Nanobody substitutions against YgiN

Target, quinol monooxygenase YgiN from Desulfovibrio: MDSIKIVAEIKLKPEYRQELFPVLQALVEGSLTETGNNVYDLTENMSLPGHFFVIEEWKSDKAIEEHNETPHFKAFVTAIDVKGVALSITKPKSLF

Starting nanobody, numbered sequentially along the chain: QVQLVESGGGLVQPGGSLRLSCAASGFTFSKKAMSWVRQAPGEGFEWVSSIDKGGSTIDGDSAKGRFTTSRDDAKNTLYLQMSNLQPEDTGVYYCATYRIDRSGTLTKSWGQGTQVTVSS

Computed backbone of the complex, before any changes:
Amino acid sequence: MDSIKIVAEIKLKPEYRQELFPVLQALVEGSLTETGNNVYDLTENMSLPGHFFVIEEWKSDKAIEEHNETPHFKAFVTAIDVKGVALSITKPKSLF
Amino acid sequence: QVQLVESGGGLVQPGGSLRLSCAASGFTFSKKAMSWVRQAPGEGFEWVSSIDKGGSTIDGDSAKGRFTTSRDDAKNTLYLQMSNLQPEDTGVYYCATYRIDRSGTLTKSWGQGTQVTVSS
């Protein structure tokens, strides 16, 4: 079965970093419990503080659809939406 | 057309309780996770809680220990049971849902809100 990779990007203003940390932690912890998840790693650009990437791998498109309806994902998207933070989602394809 | 209509707000004394409702239409409510959001007078918006299609919740700091989010899929209704209300809980309460389309674009649907006022 072909797995699906996702790179998600968010850019947080410095004043939001501390406030959003609990919801970001819940997002990671909850996502790692999902049976359809292979990888869920919240990372920060070492050269650009406040620029985050979530490196993800899912077993299927259905697993991603289920993830999008979890309480930890909805908490995350609601929390960033109320702060005006954009979410960018890319599905890169492995070449090799 | 997604429609979300909140109700059940009102005036309540400190320490009191209130149950908010959100009537949903225009989508398959039973398959969607939902959120509550609030805005205090003169403040920005604050995430209150989220609930998945199976009824599992995550609460924001303002809700922990005092508010319970639930859903009745047969009635297409989201609920927020609030207890031990304090003046800082005063504000407009909104229900919300989100979708991600095939292009990865996040879109939101919010209701128009219901006013909660906590004062003696």
């Amino acid at each position: 079965m072909d797995s699906i990779k996702i790179v998600a990007e968010i850019k947080l203003k410095p004043e939001y970093r501390q406030e959003l940390f609990p919801v970001l932690q819940a997002l990671v912890e909850g996502s790692l419990t999902e049976t359809g998840n292979n990888v869920y790693d919240l990372t920060e650009n070492m050269s650009l503080p406040g620029h985050f990437f979530v490196i993800e791998e899912w077993k299927s498109d259905k697993a991603i659809e289920e993830h999008n309806e979890t309480p930890h994902f909805k908490a995350f998207v609601t929390a960033i939406d109320v702060k005006g933070v954009a979410l960018s989602i890319t599905k890169p394809k492995s070449l090799f | 057309q997604v429609q979300l209509v909140e109700s059940g707000g009102g005036l309540v004394q400190p320490g009191g309780s209130l149950r908010l409702s959100c009537a949903a239409s225009g989508f398959t409510f039973s398959k969607k996770a939902m959120s509550w959001v609030r805005q205090a007078p003169g403040e920005g918006f604050e995430w209150v809680s989220s609930i998945d299609k199976g009824g599992s919740t995550i609460d924001g700091d303002s809700a922990k220990g005092r508010f319970t989010t639930s859903r009745d899929d047969a009635k297409n209704t989201l609920y927020l049971q609030m207890s031990n209300l304090q003046p800082e809980d005063t504000g407009v309460y909104y229900c919300a849902t989100y979708r991600i389309d095939r292009s990865g674009t996040l879109t939101k649907s919010w209701g128009q809100g219901t006013q909660v006022t906590v004062s003696s």

All structures and binding effects described here were computed, and none was measured in a laboratory.

Variant 1. K31->Y replaced a CDR1 lysine that only grazed target E69. With it in place, the target was predicted to be engaged about as well as by the starting design, which remained the baseline. The tyrosine also just brushed E69, and binder L106 lost its contact with target V77. Position 31 probably lay too far out to matter much.

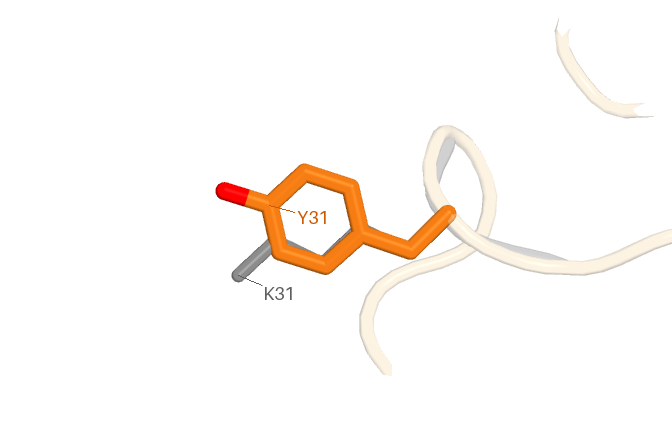
K31->Y, with the old side chain gray and the new one orange; target residues, blue in close-ups, are too distant to appear here. The close-ups each come from a single predicted structure, whose polar contacts are dashed; the discussion ignores those that don't recur across predictions.

Variant 2. S35->Y replaced a CDR1 serine that rested against target T78 and hydrogen-bonded to it. Introducing the tyrosine sharply decreased predicted affinity, and it was discarded. No reliable binding arrangement emerged, perhaps because the ring could not fit the space left for serine.

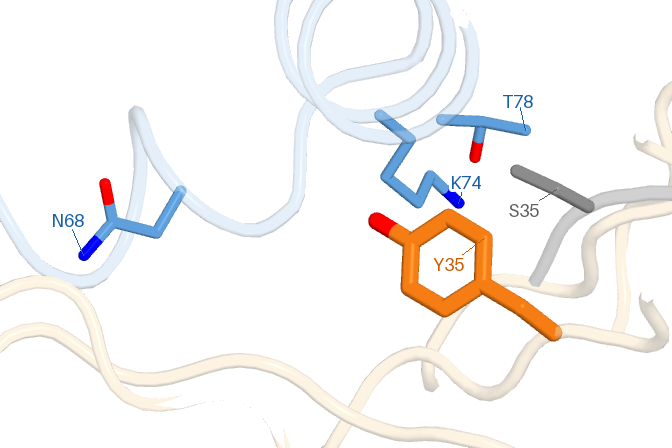
S35->Y with target N68, K74 and T78.

Variant 3. K108->Y changed a CDR3 lysine that lay against target D81 and formed a salt bridge with it. Predicted affinity was severely compromised, so the lysine stayed. The complex could not be modelled with confidence. A neutral ring cannot supply a salt bridge, though its bulk may also have been at fault.

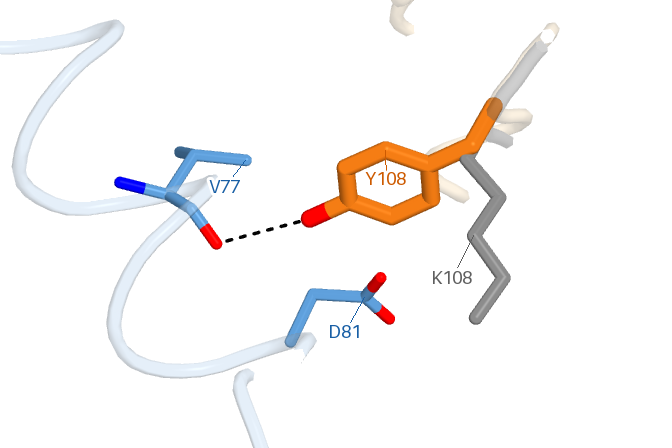
K108->Y with target V77 and D81.

Variant 4. K32->R exchanged a CDR1 lysine that packed against target E69 in a salt bridge, close to the like charge of target K74. For this variant, computed affinity held steady, and the baseline stood. Arginine kept the bridge without the packing and remained near K74, while binder R102 gained a salt bridge to target D61. The local charge balance seemed little changed.

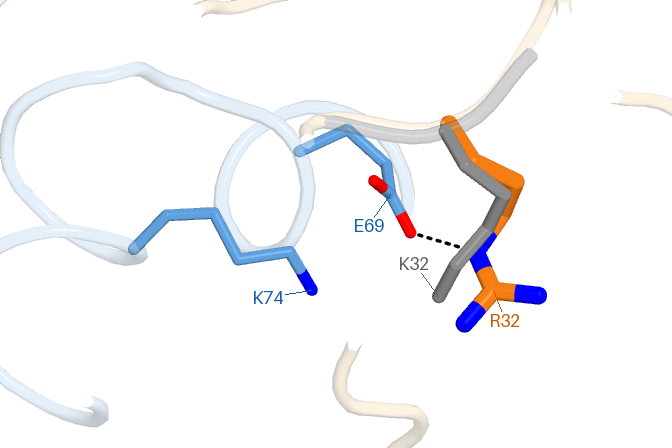
K32->R with target E69 and K74.

Variant 5. I100->F enlarged a CDR3 residue that touched target F73 and I89. Modelled binding was on par with the baseline, and isoleucine was retained. The ring kept both contacts and also reached target N68, suggesting that this hydrophobic patch accepted extra bulk without rewarding it.

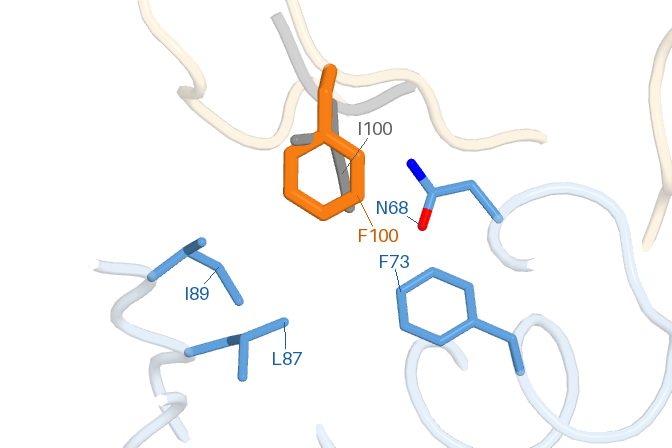
I100->F with target N68, F73, L87 and I89.

Variant 6. S35->M put a long, flexible side chain in place of the binder serine hydrogen-bonded to target T78. The prediction was a far less potent binder than the baseline, and the substitution was dropped. The nanobody again had no dependable placement. Methionine and tyrosine both added bulk and removed the serine hydroxyl, so either crowding or the lost bond could have been responsible.

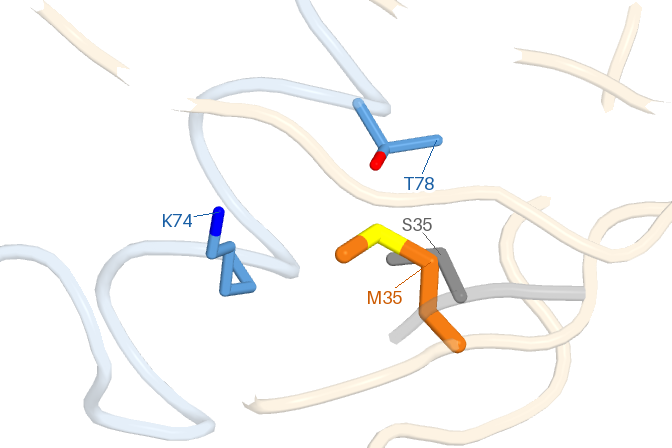
S35->M with target K74 and T78.

Variant 7. A33->V altered a CDR1 alanine that touched target E69 and K74 and made a backbone hydrogen bond to E69. With valine in place, predicted engagement roughly matched the baseline, which was kept. The nanobody shifted, setting V33 against target P71 and K74. Binder positions 32 and 33 lost their hold on E69, and K32 moved away from K74. Binder F45 gained a backbone hydrogen bond to target K83, binder I58 reached target A26, and binder E46 approached the like charge of target E19. These gains and losses may have cancelled.

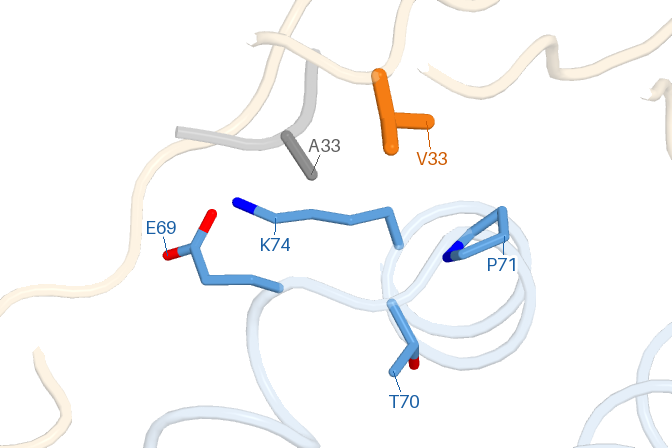
A33->V with target E69, T70, P71 and K74.

Variant 8. Y98->F removed the hydroxyl from a CDR3 tyrosine that lay across target V77, T78 and D81, hydrogen-bonding to D81 and, through the backbone, to target K74. Introducing phenylalanine greatly decreased predicted affinity, and it was rejected. The packing and backbone bond survived, but the bond to D81 did not, which pointed to the hydroxyl as an important anchor.

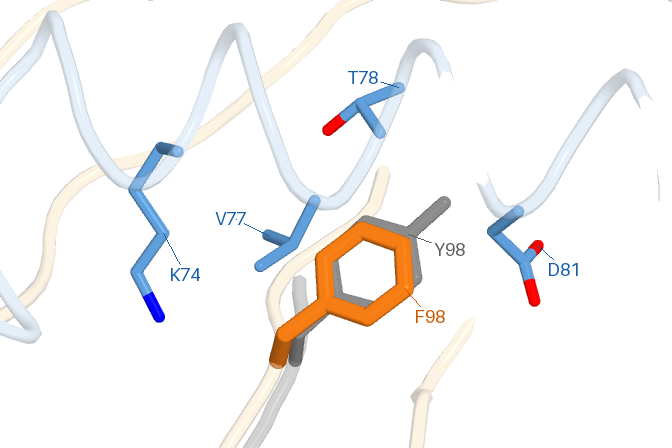
Y98->F with target K74, V77, T78 and D81.

Variant 9. Y98->W offered a larger ring in place of the same binder tyrosine, which spanned target K74, V77, T78 and D81. Computed affinity was heavily compromised, and the baseline stood. No trustworthy complex was obtained. Tryptophan can donate a hydrogen bond, but its size and geometry probably did not suit the approach to D81.

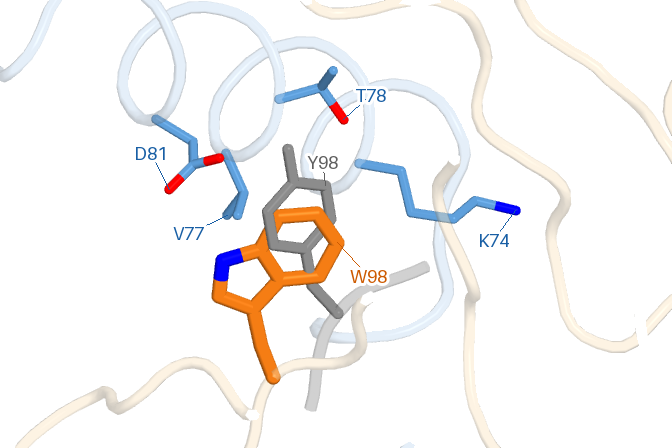
Y98->W with target K74, V77, T78 and D81.

Variant 10. K31->F replaced the CDR1 lysine at the fringe of target E69. Predicted affinity for this variant stayed level, and it was not carried forward. Phenylalanine made only the same marginal contact as lysine and tyrosine, consistent with a peripheral position.

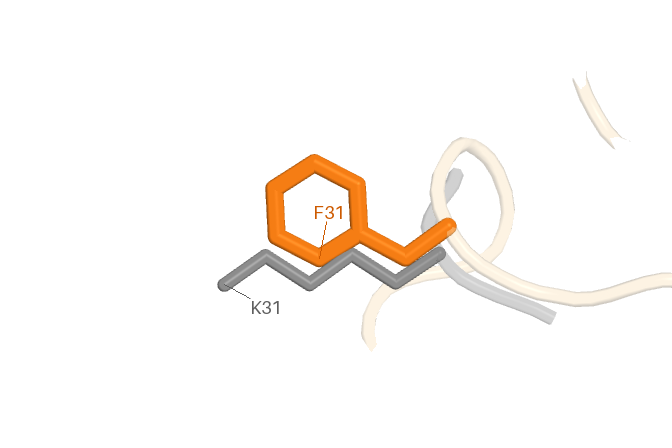
K31->F, with no target residue near enough to be drawn.

Variant 11. G104->L added a side chain to a CDR3 glycine that scarcely reached target I89. Binding was predicted to be stronger than that of the baseline, and this variant took its place. Leucine settled against target I89, T90 and K91, probably burying nonpolar surface at the end of a strand that glycine had left uncovered.

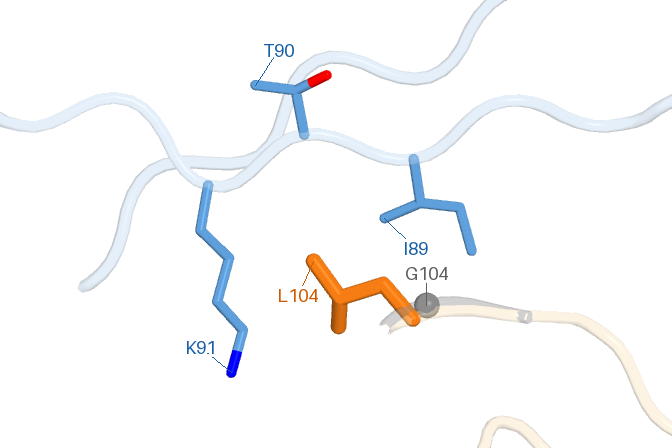
G104->L with target I89, T90 and K91.

Variant 12. K32->R, S56->N and S103->D were made together. Binder K32 had paired with target E69 near target K74, S56 in CDR2 had skimmed target P71, and S103 in CDR3 had no persistent partner. Together they were predicted to render the binder more potent, and all three joined the baseline. R32 kept the salt bridge, lost the packing on E69 and no longer sat near K74; N56 stayed marginal, and D103 found no stable contact. Reduced repulsion may have helped, but K32->R alone had been neutral in the starting design, so no single substitution could be credited.

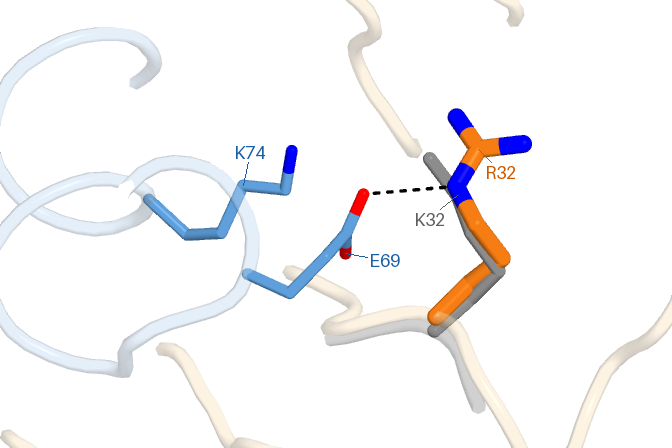
K32->R with target E69 and K74.

Variant 13. D52->E, Y98->R and I100->V were combined. In the baseline, D52 in CDR2 touched target T70 and P71, binder Y98 held target K74, V77, T78 and D81, and binder I100 met target N68, F73 and I89. With these in place, the target was predicted to be engaged far worse, and none was kept. The model gave no convincing arrangement from which to read contacts. Loss of Y98 was a plausible cause, given its earlier sensitivity, but the effects could not be separated.

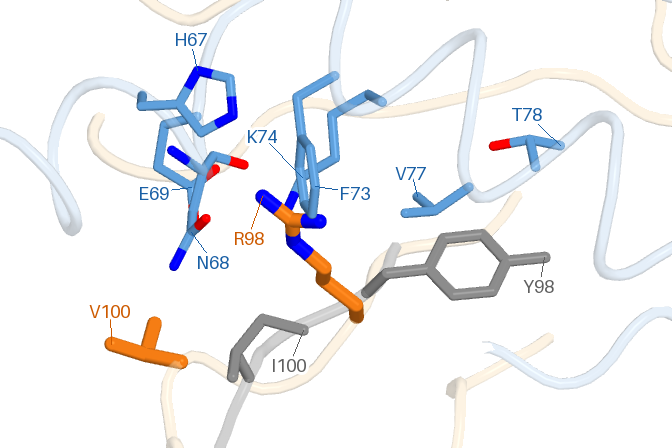
Y98->R and I100->V laid onto the earlier design's pose, with target H67, N68, E69, F73, K74, V77 and T78.

Variant 14. D52->G removed the CDR2 side chain resting on target T70 and P71. Introducing glycine increased predicted affinity, and the variant became the baseline. G52 made only glancing contact with target E69, T70 and P71, so the contacts did not explain the gain. Removing a negative charge near E69, or freeing the loop backbone, may have helped.

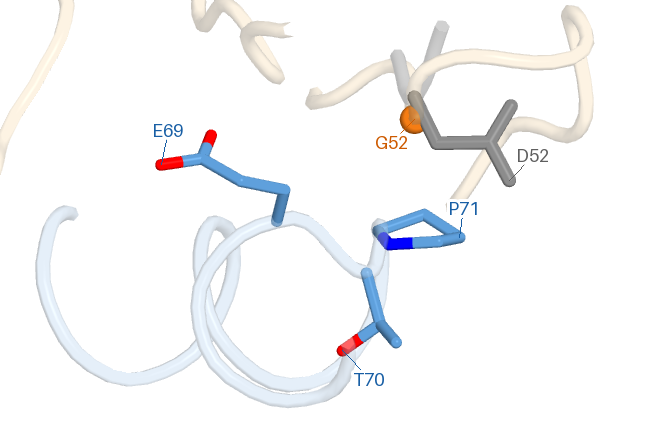
D52->G with target E69, T70 and P71.

Variant 15. L106->V shortened a CDR3 leucine that leaned on target V77. Expected affinity was essentially unaltered, and leucine stayed. Valine touched target L87 instead, while binder I100 picked up target N68. One hydrophobic contact apparently stood in for another.

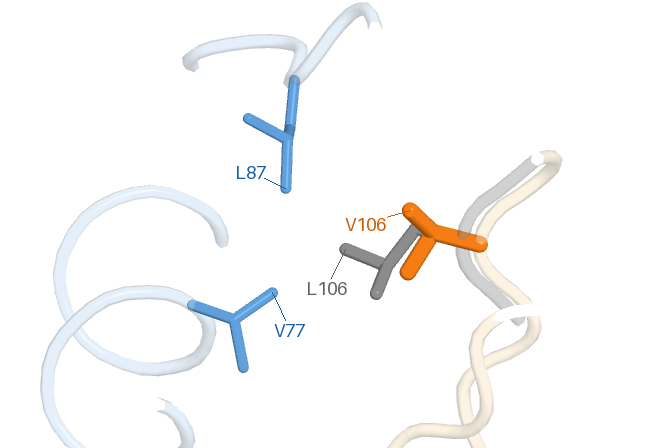
L106->V with target V77 and L87.

Variant 16. Y98->L replaced the binder ring that covered target K74, V77, T78 and D81 and hydrogen-bonded to D81. For this variant, predicted affinity declined, and tyrosine was retained. Leucine kept the backbone bond to K74 and the packing on V77 and T78, but no longer packed against K74 or reached D81. Binder L106 gained a contact with target L87. Losing the bond to D81 again seemed the likeliest cause.

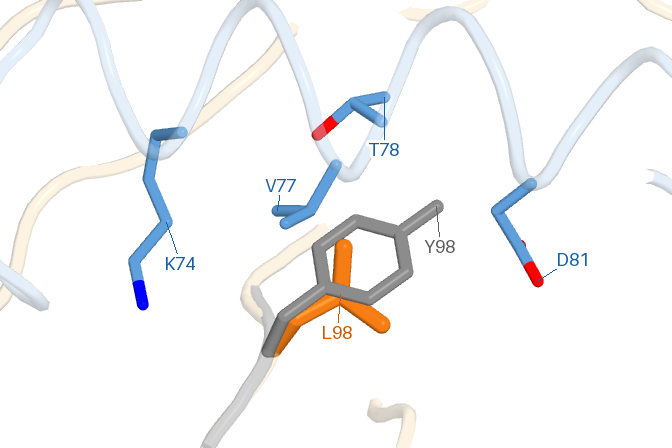
Y98->L with target K74, V77, T78 and D81.

The best design was variant 14, carrying K32->R, D52->G, S56->N, S103->D and G104->L. It was predicted to bind far better than the starting nanobody, with a confidently modelled interface.

Final sequence: QVQLVESGGGLVQPGGSLRLSCAASGFTFSKRAMSWVRQAPGEGFEWVSSIGKGGNTIDGDSAKGRFTTSRDDAKNTLYLQMSNLQPEDTGVYYCATYRIDRDLTLTKSWGQGTQVTVSS

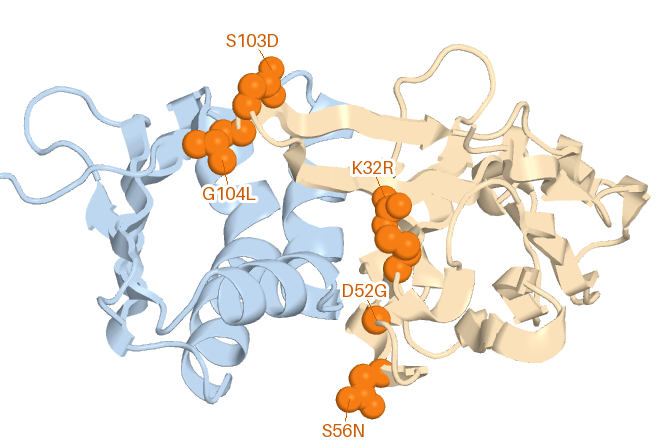
The whole final complex, with the target pale blue, the binder pale orange and side chains that differ from the start as orange spheres.

The predictions favored a binder anchored on the target's helical face around K74 to V82. That meant tyrosine at binder position 98 to hydrogen-bond to target D81, lysine at 108 to pair with the same carboxylate, and a small serine at 35 to bond to target T78. Around these, binder R32 paired with target E69, and A33 met target E69 and K74. Binder V37, F45 and W110 surrounded target V82, while binder W47, S50 and I58 gathered around target A75, although none of these six was varied.

The predictions also favored leucine at binder position 104, covering target I89 to K91, and glycine over aspartate at 52. R32, N56 and D103 were supported only as a set. Binder positions 100 and 106 tolerated the hydrophobic alternatives tried singly, and aromatics at 31 added nothing. The changes to avoid, by these predictions, were bulky residues at 35, replacement of the tyrosine at 98, and trading the positive charge at 108 for an aromatic ring.